The target is an ester cyclase from Burkholderiales.

Target sequence: MPNSAENIAITRRLSAAIGNKDFEAIGQLISPNYAHARPGLADTLPSIVPKGPKPADPVQGFLAAIEAVHANFETWHVIVDEEVASGDTVVSRQRIVGRYRYRVEGSSIDKPAFEFPMVVMFKIKDSRVVRVWALGDELGFLKALGIAVPPLRKALP

Starting binder sequence: GFKFFLKKLDDDDDDDDDDDKLYKEFLRRVMEYIERLLEEYFELDDVSEEEREREFRSLLSIVMVTLPFSFDFFPGFDLNKFQKLARKVFR

Structure prediction before any mutation:
């Protein structure tokens, strides 16, 4: 019999630990071989932001990202709306619900509240999350924060 | 636009910490990249300096709010410190 209920419980514990800043629990719930992919703006960041050396420890890289999230967002909570589990995979339809910690430059709204719908695909191995693939409504997220994407003035020839 | 913010970065308070020099260099590289994006994808010859500055700020805002989702930071990089510097310069 598949361990679908156990795998769902693992992903729910990880989601809760992220929102609660429970770094010890996060470290116990993710694999030392953890890998993460987030198509969209994350694919753009390597070409926009200068990079230092990659972390030697993927767990430490993930923990640093979660720490930065909480430093930039006053609240950051994962709400799980639906889940489907099959084999080693859990697919979760989620919303990140939170509040940015600062005024976004150019916005009249201080500390804007937002919802960020996303689909997260988890791979579970040895009762730990070993891989995540996630896709979110990033345009909706930017709009909720009051960020306008500049219009293109000149299309490529 | 870019020249204004570059001057603010160069006029910023000196810290005694070598890490502050590292974060200033990273911010400079981000600003240079944004300037290249503006030149490549936007017609700058016909826009006011105010409009150019507004578009620069918008692209920077996109970068700054999306940084926490990057998983490729090296050990010891303090994203919070970098973002505080950026907010000070782009105030």
């Amino acid at each position: 019999m598949p361990n679908s209920a156990e795998n769902i419980a693992i992903t729910r514990r990880l989601s809760a630990a992220i929102g609660n800043k429970d770094f010890e629990a996060i470290g116990q719930l993710i694999s030392p071989n953890y890998a993460h992919a987030r198509p969209g703006l994350a694919d753009t960041l390597p070409s926009i932001v200068p990079k230092g050396p990659k972390p030697a420890d993927p767990v430490q890289g993930f923990l640093a990202a979660i720490e930065a999230v909480h430093a930039n967002f006053e609240t950051w909570h994962v709400i799980v709306d639906e889940e489907v589990a099959s084999g080693d995979t859990v697919v979760s339809r989620q919303r990140i619900v939170g509040r940015y910690r600062y005024r976004v430059e150019g916005s009249s709204i201080d500390k804007p509240a937002f919802e960020f719908p996303m689909v997260v695909m988890f791979k579970i191995k040895d009762s730990r999350v070993v891989r995540v693939w996630a896709l979110g409504d990033e345009l909706g997220f930017l709009k909720a924060l009051g960020i306008a994407v500049p219009p293109l003035r000149k299309a490529l020839p | 636009g870019f020249k204004f913010f570059l001057k603010k970065l160069d006029d910023d308070d000196d810290d005694d910490d070598d890490d502050d020099k590292l974060y200033k260099e990273f911010l400079r590289r981000v600003m240079e990249y944004i300037e290249r994006l503006l030149e490549e994808y936007f017609e700058l010859d016909d826009v006011s300096e105010e409009e150019r500055e507004r578009e620069f700020r918008s692209l920077l805002s996109i970068v700054m709010v999306t940084l926490p989702f990057s998983f490729d930071f090296f050990p010891g990089f303090d994203l919070n410190k970098f973002q505080k510097l950026a907010r000070k310069v782009f105030r």

Every structure and binding outcome here comes from computation, and nothing was measured.

## Trial 1

How does the binder fare with glutamine in place of Leu67 and isoleucine in place of Leu79?

Predicted affinity falls, so the starting sequence remains the working design. These positions lie in helices 3 and 4, but neither version has a reliable placement on the target, so contacts cannot explain the loss.

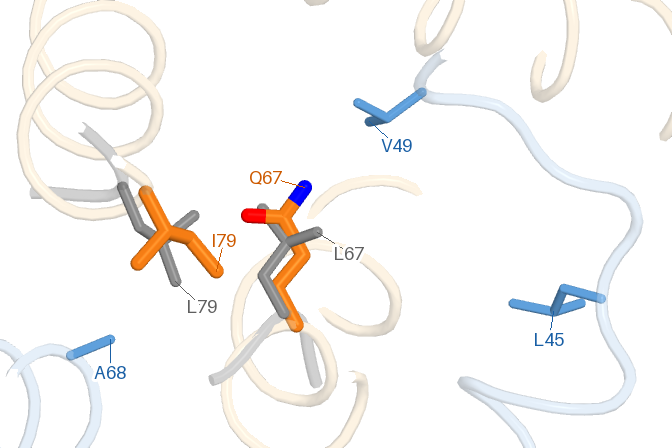
Glutamine in place of Leu67 and isoleucine in place of Leu79 (old side chains gray, new orange), with target Leu45, Val49 and Ala68 in blue. Here and below, any dashes link polar atoms that lie close in one sampled model; the text counts only contacts that most of the models share.

## Trial 2

What follows from isoleucine in place of Leu37 and histidine in place of Pro68?

This is expected to be a weaker binder and is dropped. Helix 2 exchanges similar hydrophobic residues and helix 3 loses a rigid proline, but where the binder sits remains uncertain.

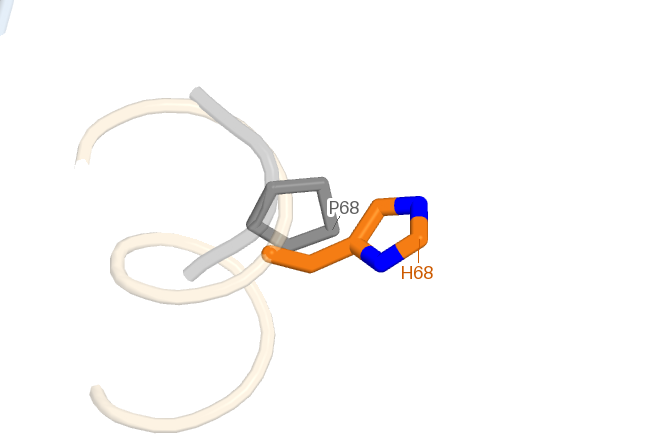
Histidine in place of Pro68, with the old binder overlaid on the new pose and no target residue near enough to show.

## Trial 3

What happens in helix 3 with glutamine in place of Arg57 and tyrosine in place of Phe69?

Predicted affinity declines, and neither mutation stays. One removes a positive charge and the other adds a hydroxyl, but there is no dependable interface to interpret.

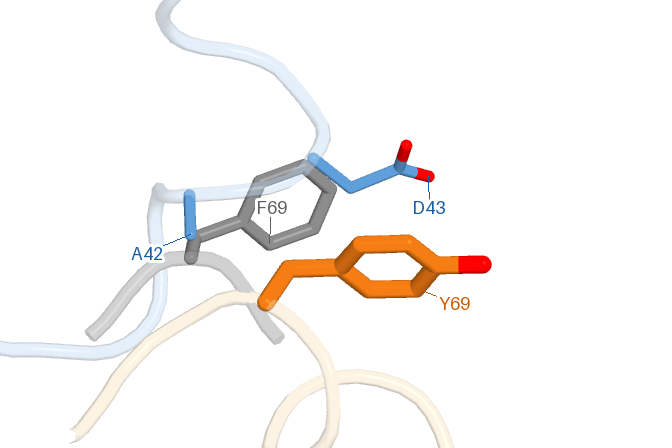
Tyrosine in place of Phe69 near target Ala42 and Asp43, with the old binder overlaid on the new pose.

## Trial 4

What about phenylalanine in place of Ser58 and tryptophan in place of Pro75?

The pair lowers predicted affinity and is set aside. Adding aromatic rings to helix 3 and a loop still leaves the binding geometry unresolved.

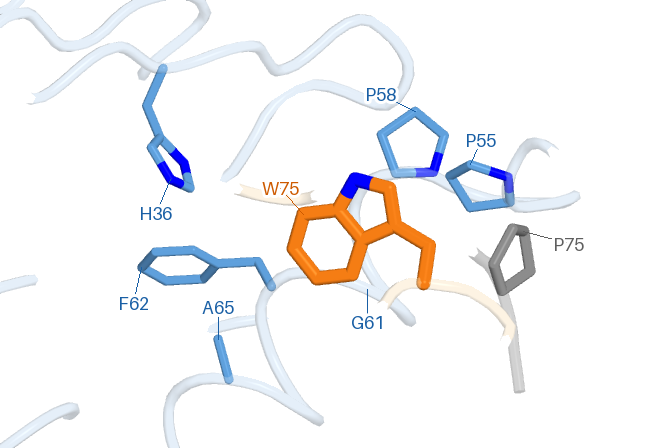
Tryptophan in place of Pro75 near target His36, Pro55 and Phe62, with the old binder overlaid on the new pose.

## Trial 5

What comes of histidine in place of Glu51, lysine in place of Leu67, glutamate in place of Asp72 and glutamate in place of Gln83?

A weaker binder is expected, so the working design stands. Charges change across helix 3, helix 4 and the loop between them, with no trustworthy contacts to explain the result.

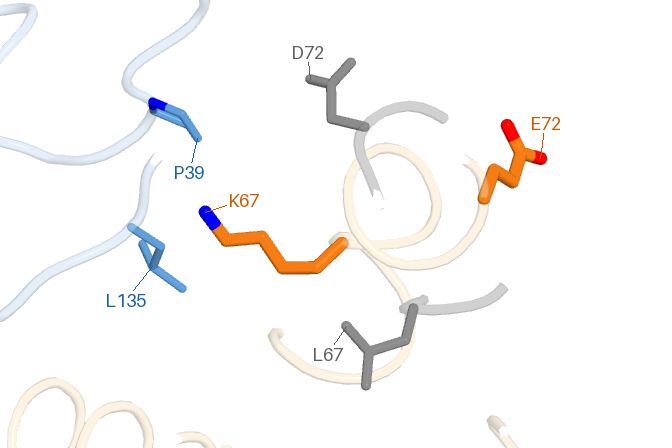
Glutamate in place of Asp72 and lysine in place of Leu67 near target Pro39 and Leu135, with the old binder overlaid on the new pose.

## Trial 6

How does the binder respond to lysine in place of Phe4, leucine in place of Phe26, valine in place of Glu55 and histidine in place of Gln83?

Predicted affinity rises sharply, and this becomes the working design. The binder now has a well-defined position. Its Leu26, in helix 2, rests against target Ile48 and Pro50, while Val55, in helix 3, meets target Pro150. In helix 4, His83 hydrogen-bonds to target Asn72 and lies against target Tyr102. Lys4, in helix 1, makes no consistent contact.

Matching hydrophobic side chains to two nonpolar loops and adding a hydrogen bond plausibly anchors the binder, though no single mutation can take the credit.

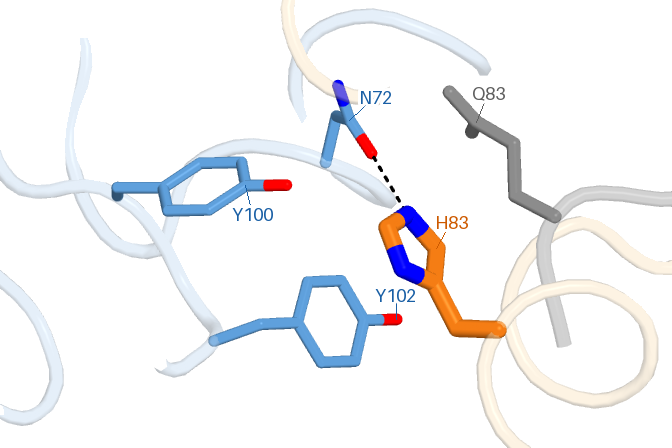
Histidine in place of Gln83, with target Asn72, Tyr100 and Tyr102.

## Trial 7

What do lysine in place of Arg57 and isoleucine in place of Leu59 do?

They are expected to make a much weaker binder and are discarded. In the working design's helix 3, Arg57 forms a salt bridge with target Glu105, and Leu59 touches target Pro150. The variant can no longer be placed reliably. Since charge and hydrophobicity are preserved, side-chain reach or shape may matter at one or both sites.

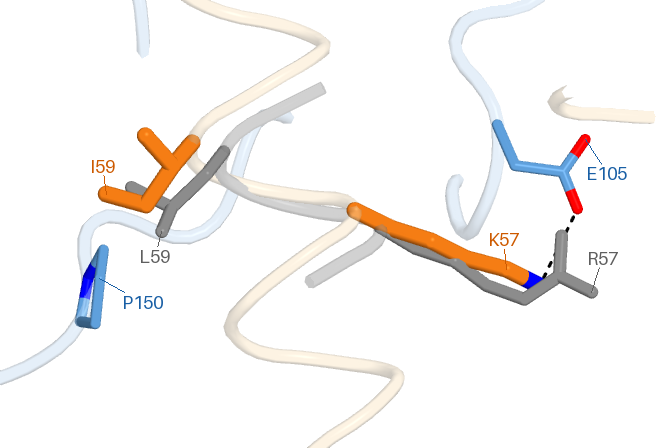
Lysine in place of Arg57 and isoleucine in place of Leu59, with target Glu105 and Pro150.

## Trial 8

What results from arginine in place of Tyr33, aspartate in place of Glu39, phenylalanine in place of Val65 and tyrosine in place of Leu79?

Predicted affinity falls steeply, and none is kept. Binder Tyr33 had hydrogen-bonded to the backbone of target Thr44, binder Leu79 had touched target Ala71 and Asn72, and binder Glu39 had no regular partner. Val65, in helix 3, had nestled among target Tyr100, Phe141, Leu145 and Ile147. Phenylalanine might overfill that hydrophobic patch, but with four mutations and no credible new pose, the cause stays open.

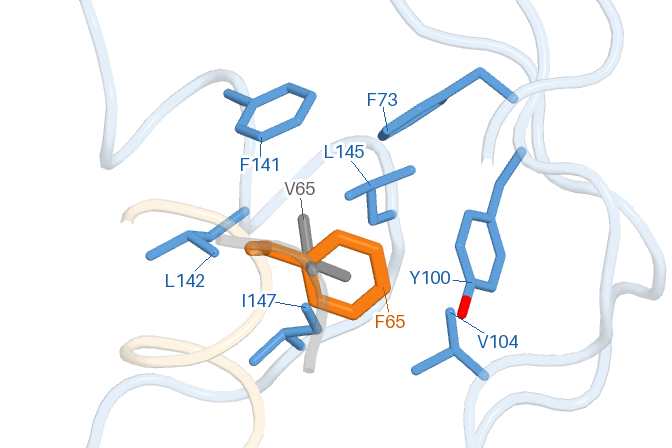
Phenylalanine in place of Val65, with target Tyr100, Phe141, Leu145 and Ile147.

## Trial 9

Where do tyrosine in place of Phe42 and asparagine in place of Met64 lead?

The variant is expected to be a far weaker binder and is rejected. Phe42, in a binder loop, had lain along target Pro150, Pro151 and Leu152, while the backbone of binder Met64 hydrogen-bonded to target Asn72. The placement now becomes uncertain. A hydroxyl may suit that nonpolar stretch poorly, or asparagine may unsettle helix 3.

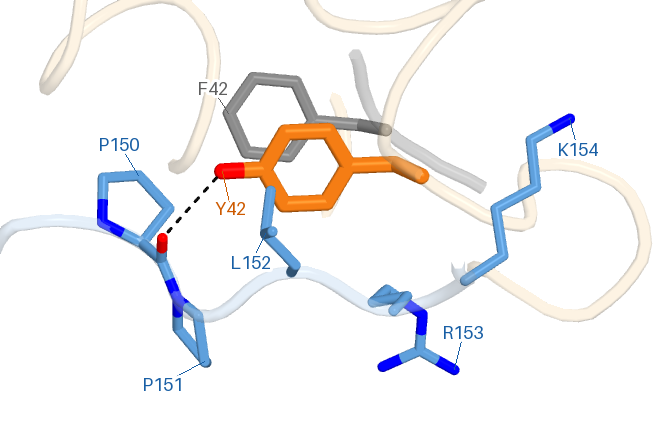
Tyrosine in place of Phe42, with target Pro150 through Lys154.

## Trial 10

What is the effect of tyrosine in place of Leu22 and asparagine in place of Arg29, both in helix 2?

Predicted affinity rises, and both join the working design. Binder positions 22 and 29 still touch target Pro50 and Ile48, respectively, and each now hydrogen-bonds to its partner's backbone. Binder Glu25 also reaches target Pro50, and binder Glu43 reaches target Arg153. Even a hydrophobic loop offers polar backbone groups, and engaging them probably contributes to the pair's gain.

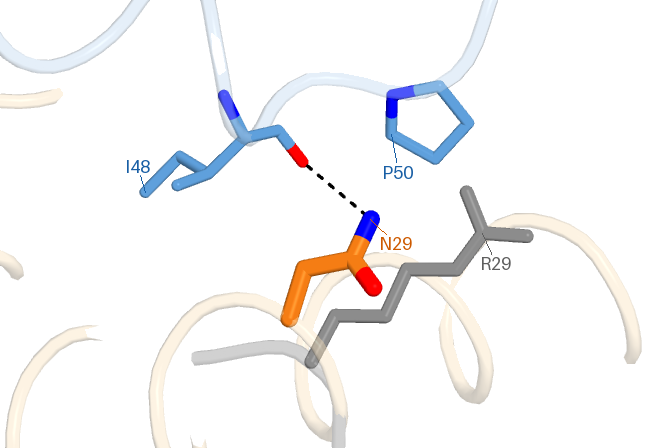
Asparagine in place of Arg29, with target Ile48 and Pro50.

## Trial 11

How do histidine in place of Phe42 and glycine in place of Pro68 compare with the working design?

Predicted affinity drops far below it, so both are abandoned. Binder His42 fails to keep phenylalanine's contacts with target Pro150 and Leu152. Binder Pro68 had fitted against target Ala68, Val69 and Asn72, whereas glycine only grazes Asn72. The binder shifts, gaining some contacts but losing backbone hydrogen bonds to target Arg153 and Asn72. Reduced nonpolar surface at both sites is a likely cause.

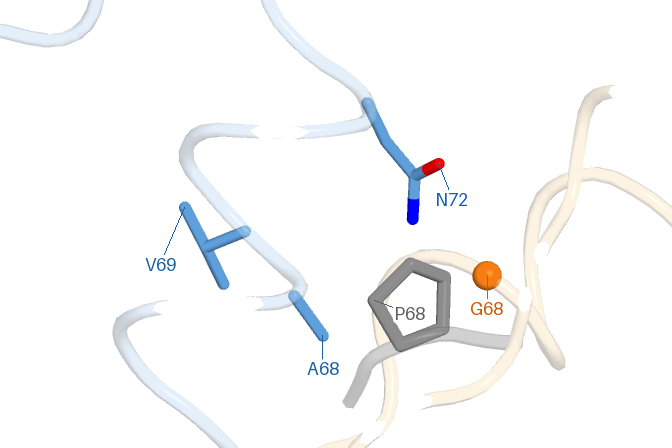
Glycine in place of Pro68, with target Ala68, Val69 and Asn72.

## Trial 12

What happens with phenylalanine in place of Tyr22, lysine in place of Leu26, serine in place of Glu43 and threonine in place of Leu67?

A much weaker binder is expected, and the set is dropped. Lacking a hydroxyl, binder Phe22 loses the hydrogen bond and the contact with target Pro50. Binder Lys26 touches only that proline, where leucine also covered target Ile48 and Val49. Binder Ser43 merely brushes target Lys154, and position 67 remains unengaged. The binder moves and its Asn29 releases target Ile48, suggesting that a loosened grip on this loop contributes.

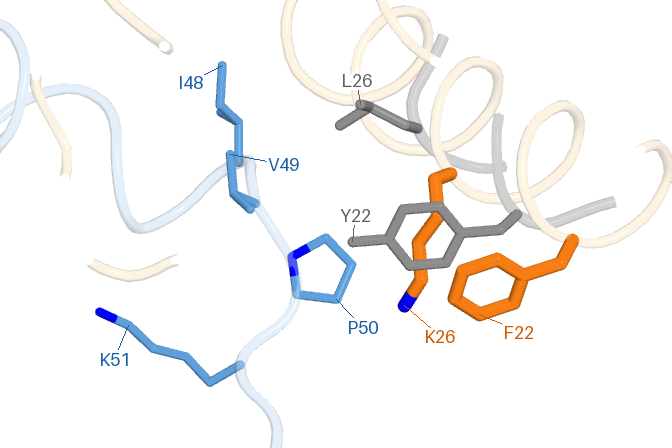
Lysine in place of Leu26 and phenylalanine in place of Tyr22, with target Ile48 through Lys51.

## Trial 13

What about valine in place of Glu39 and methionine in place of Leu67?

Predicted affinity is essentially unchanged, and the working design stays as it is. Binder position 39 loses a backbone hydrogen bond to target Lys154, while neither residue at 67 consistently meets the target. Elsewhere, binder Phe42 gains target Pro151 and binder Phe69 loses target Val69. These changes may be minor or may offset each other.

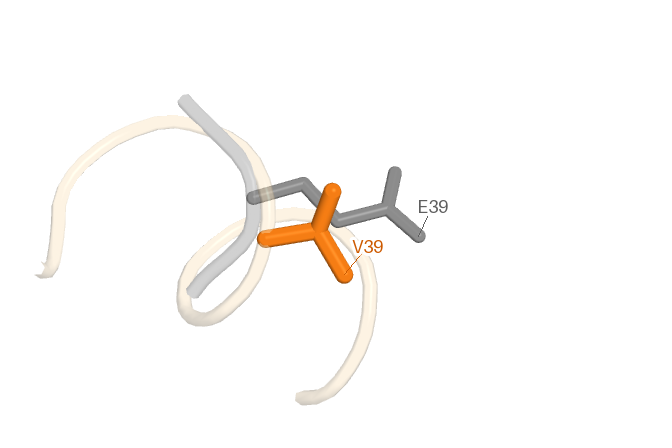
Valine in place of Glu39, with no target residue near enough to show.

## Trial 14

How does the binder fare with tyrosine in place of both Glu40 and Asn80?

Predicted affinity falls heavily, so neither is retained. Position 40, in helix 2, only skims the target either way. In helix 4, Tyr80 leans on target Tyr102 without the hydrogen bond that asparagine made. Binder Tyr41 also loses target Leu156, and binder Val65 loses its backbone hydrogen bond to target Asn72. Added bulk apparently fails to make up for these interactions.

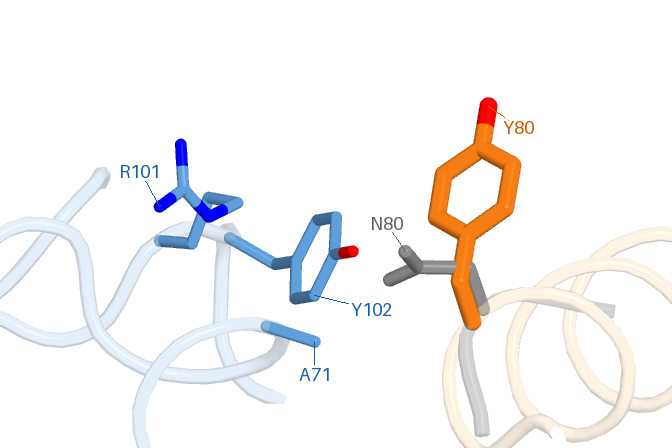
Tyrosine in place of Asn80, with target Ala71, Arg101 and Tyr102.

## Trial 15

What follows from arginine in place of Tyr22 and aspartate in place of Ser70?

This is expected to be a far weaker binder and is discarded. Binder Tyr22 had hydrogen-bonded to the backbone of target Pro50, while Ser70, in helix 3, lightly touched target Ala42 and Leu45. No reliable pose remains, perhaps because both mutations bring charges toward nonpolar surfaces.

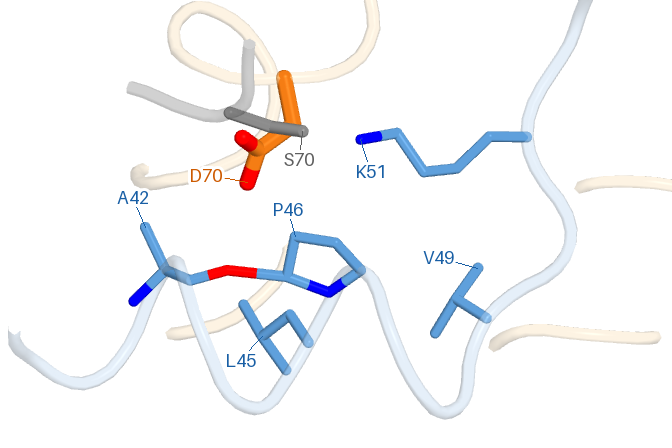
Aspartate in place of Ser70, with target Ala42, Leu45 and Val49.

## Trial 16

What do phenylalanine in place of Val47 and valine in place of Leu60 bring?

Predicted affinity falls, and both are left behind. Phe47, in a binder loop, contacts target Arg153 more fully than valine did, but the shorter Val60 no longer reaches target Glu105. Binder Ser58 and Phe69 also lose contact with target Pro150 and Val69, respectively. The losses along helix 3 seem to outweigh the loop's gain.

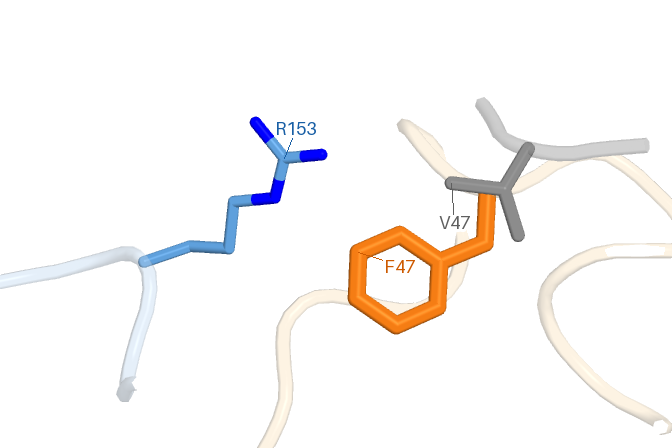
Phenylalanine in place of Val47, with target Arg153.

## Trial 17

What comes of methionine in place of Val47 and tryptophan in place of Leu79?

The result is expected to be a much stronger binder and becomes the working design. Binder Met47, like valine, only grazes target Arg153. In helix 4, Trp79 keeps leucine's contacts with target Ala71 and Asn72 and extends to Ala68. Binder Leu67, Phe71 and Phe73 gain target Ile48, Ala65 and Val49, respectively, although backbone hydrogen bonds to target Asn72 disappear.

A broad ring suits a helix face lined with small alanines, making tryptophan the likelier contributor, but neither mutation is tested alone.

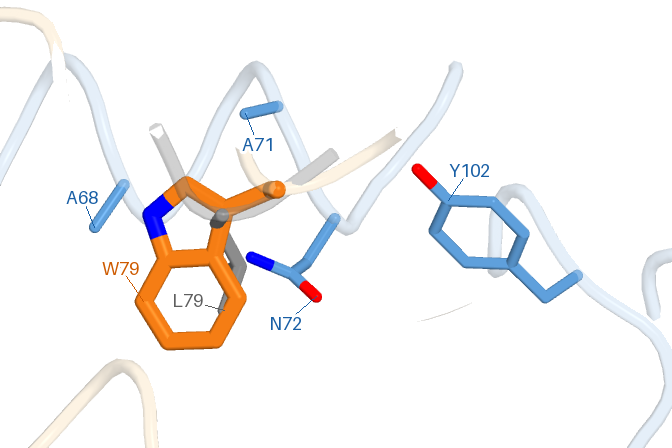
Tryptophan in place of Leu79, with target Ala68, Ala71, Asn72 and Tyr102.

## Trial 18

What is the effect of leucine in place of Ser58, leucine in place of Pro68, tyrosine in place of Trp79 and methionine in place of His83?

Predicted affinity plunges, and the mutations are rejected. Binder position 58 loses its hydrogen bond to the backbone of target Ala148, and position 83 loses its bond to target Asn72. The binder shifts: Leu58 meets target Pro151, Leu68 meets target Phe73 and Phe141, and Tyr79 and Met83 move to target Glu105. Positions 68, 79 and 83 all leave target Asn72, which may explain much of the decline.

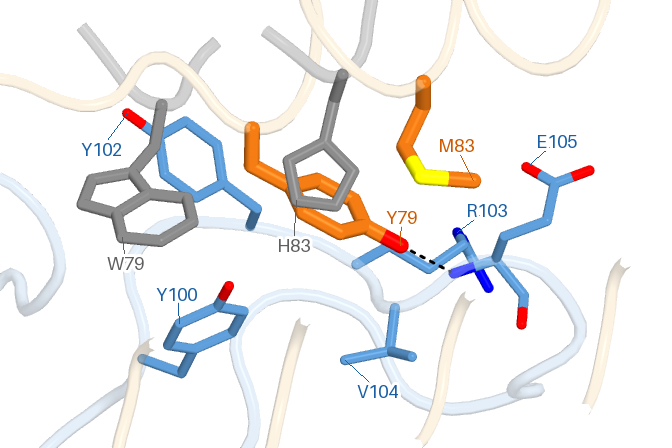
Tyrosine in place of Trp79 and methionine in place of His83 near target Tyr102 and Glu105, with the old binder overlaid on the new pose.

## What the predictions favor

The best design comes from trial 17 and is expected to be a far stronger binder than the start. It carries Lys4, Leu26, Val55 and His83 from trial 6, Tyr22 and Asn29 from trial 10, and Met47 and Trp79 from trial 17.

Final binder sequence: GFKKFLKKLDDDDDDDDDDDKYYKELLRNVMEYIERLLEEYFELDDMSEEERERVFRSLLSIVMVTLPFSFDFFPGFDWNKFHKLARKVFR

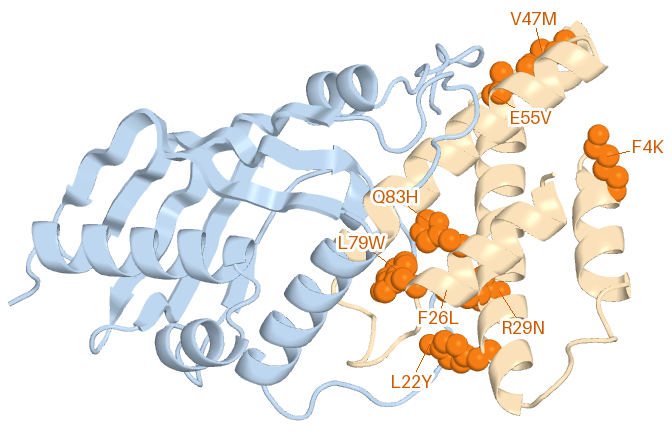
The final complex, with the target pale blue, the binder pale orange and side chains that differ from the start as orange spheres.

Because mutations always come in groups, preferences at individual positions are inferences. Along the target's Thr44 to Pro50 stretch, the predictions favor a hydrophobic residue such as binder Leu26, surrounded by side chains that hydrogen-bond to the target backbone: Tyr22, Asn29 and Tyr33.

Around target Ala68 to Asn72, they favor the binder's compact Pro68, broad Trp79 and hydrogen-bonding His83. Nearby, binder Val65 and Phe69 cover the hydrophobic patch around target Phe141, and binder Arg57 pairs with target Glu105. At target Pro150, the favored partners are nonpolar Phe42, Val55 and Leu59, with binder Ser58 and the backbone of Tyr41 supplying hydrogen bonds on either side.

The predictions argue against putting charges beside the target's nonpolar loops, trading hydrogen bonds for bulk, and reshaping well-fitted binder residues such as Phe42, Val65 and Pro68.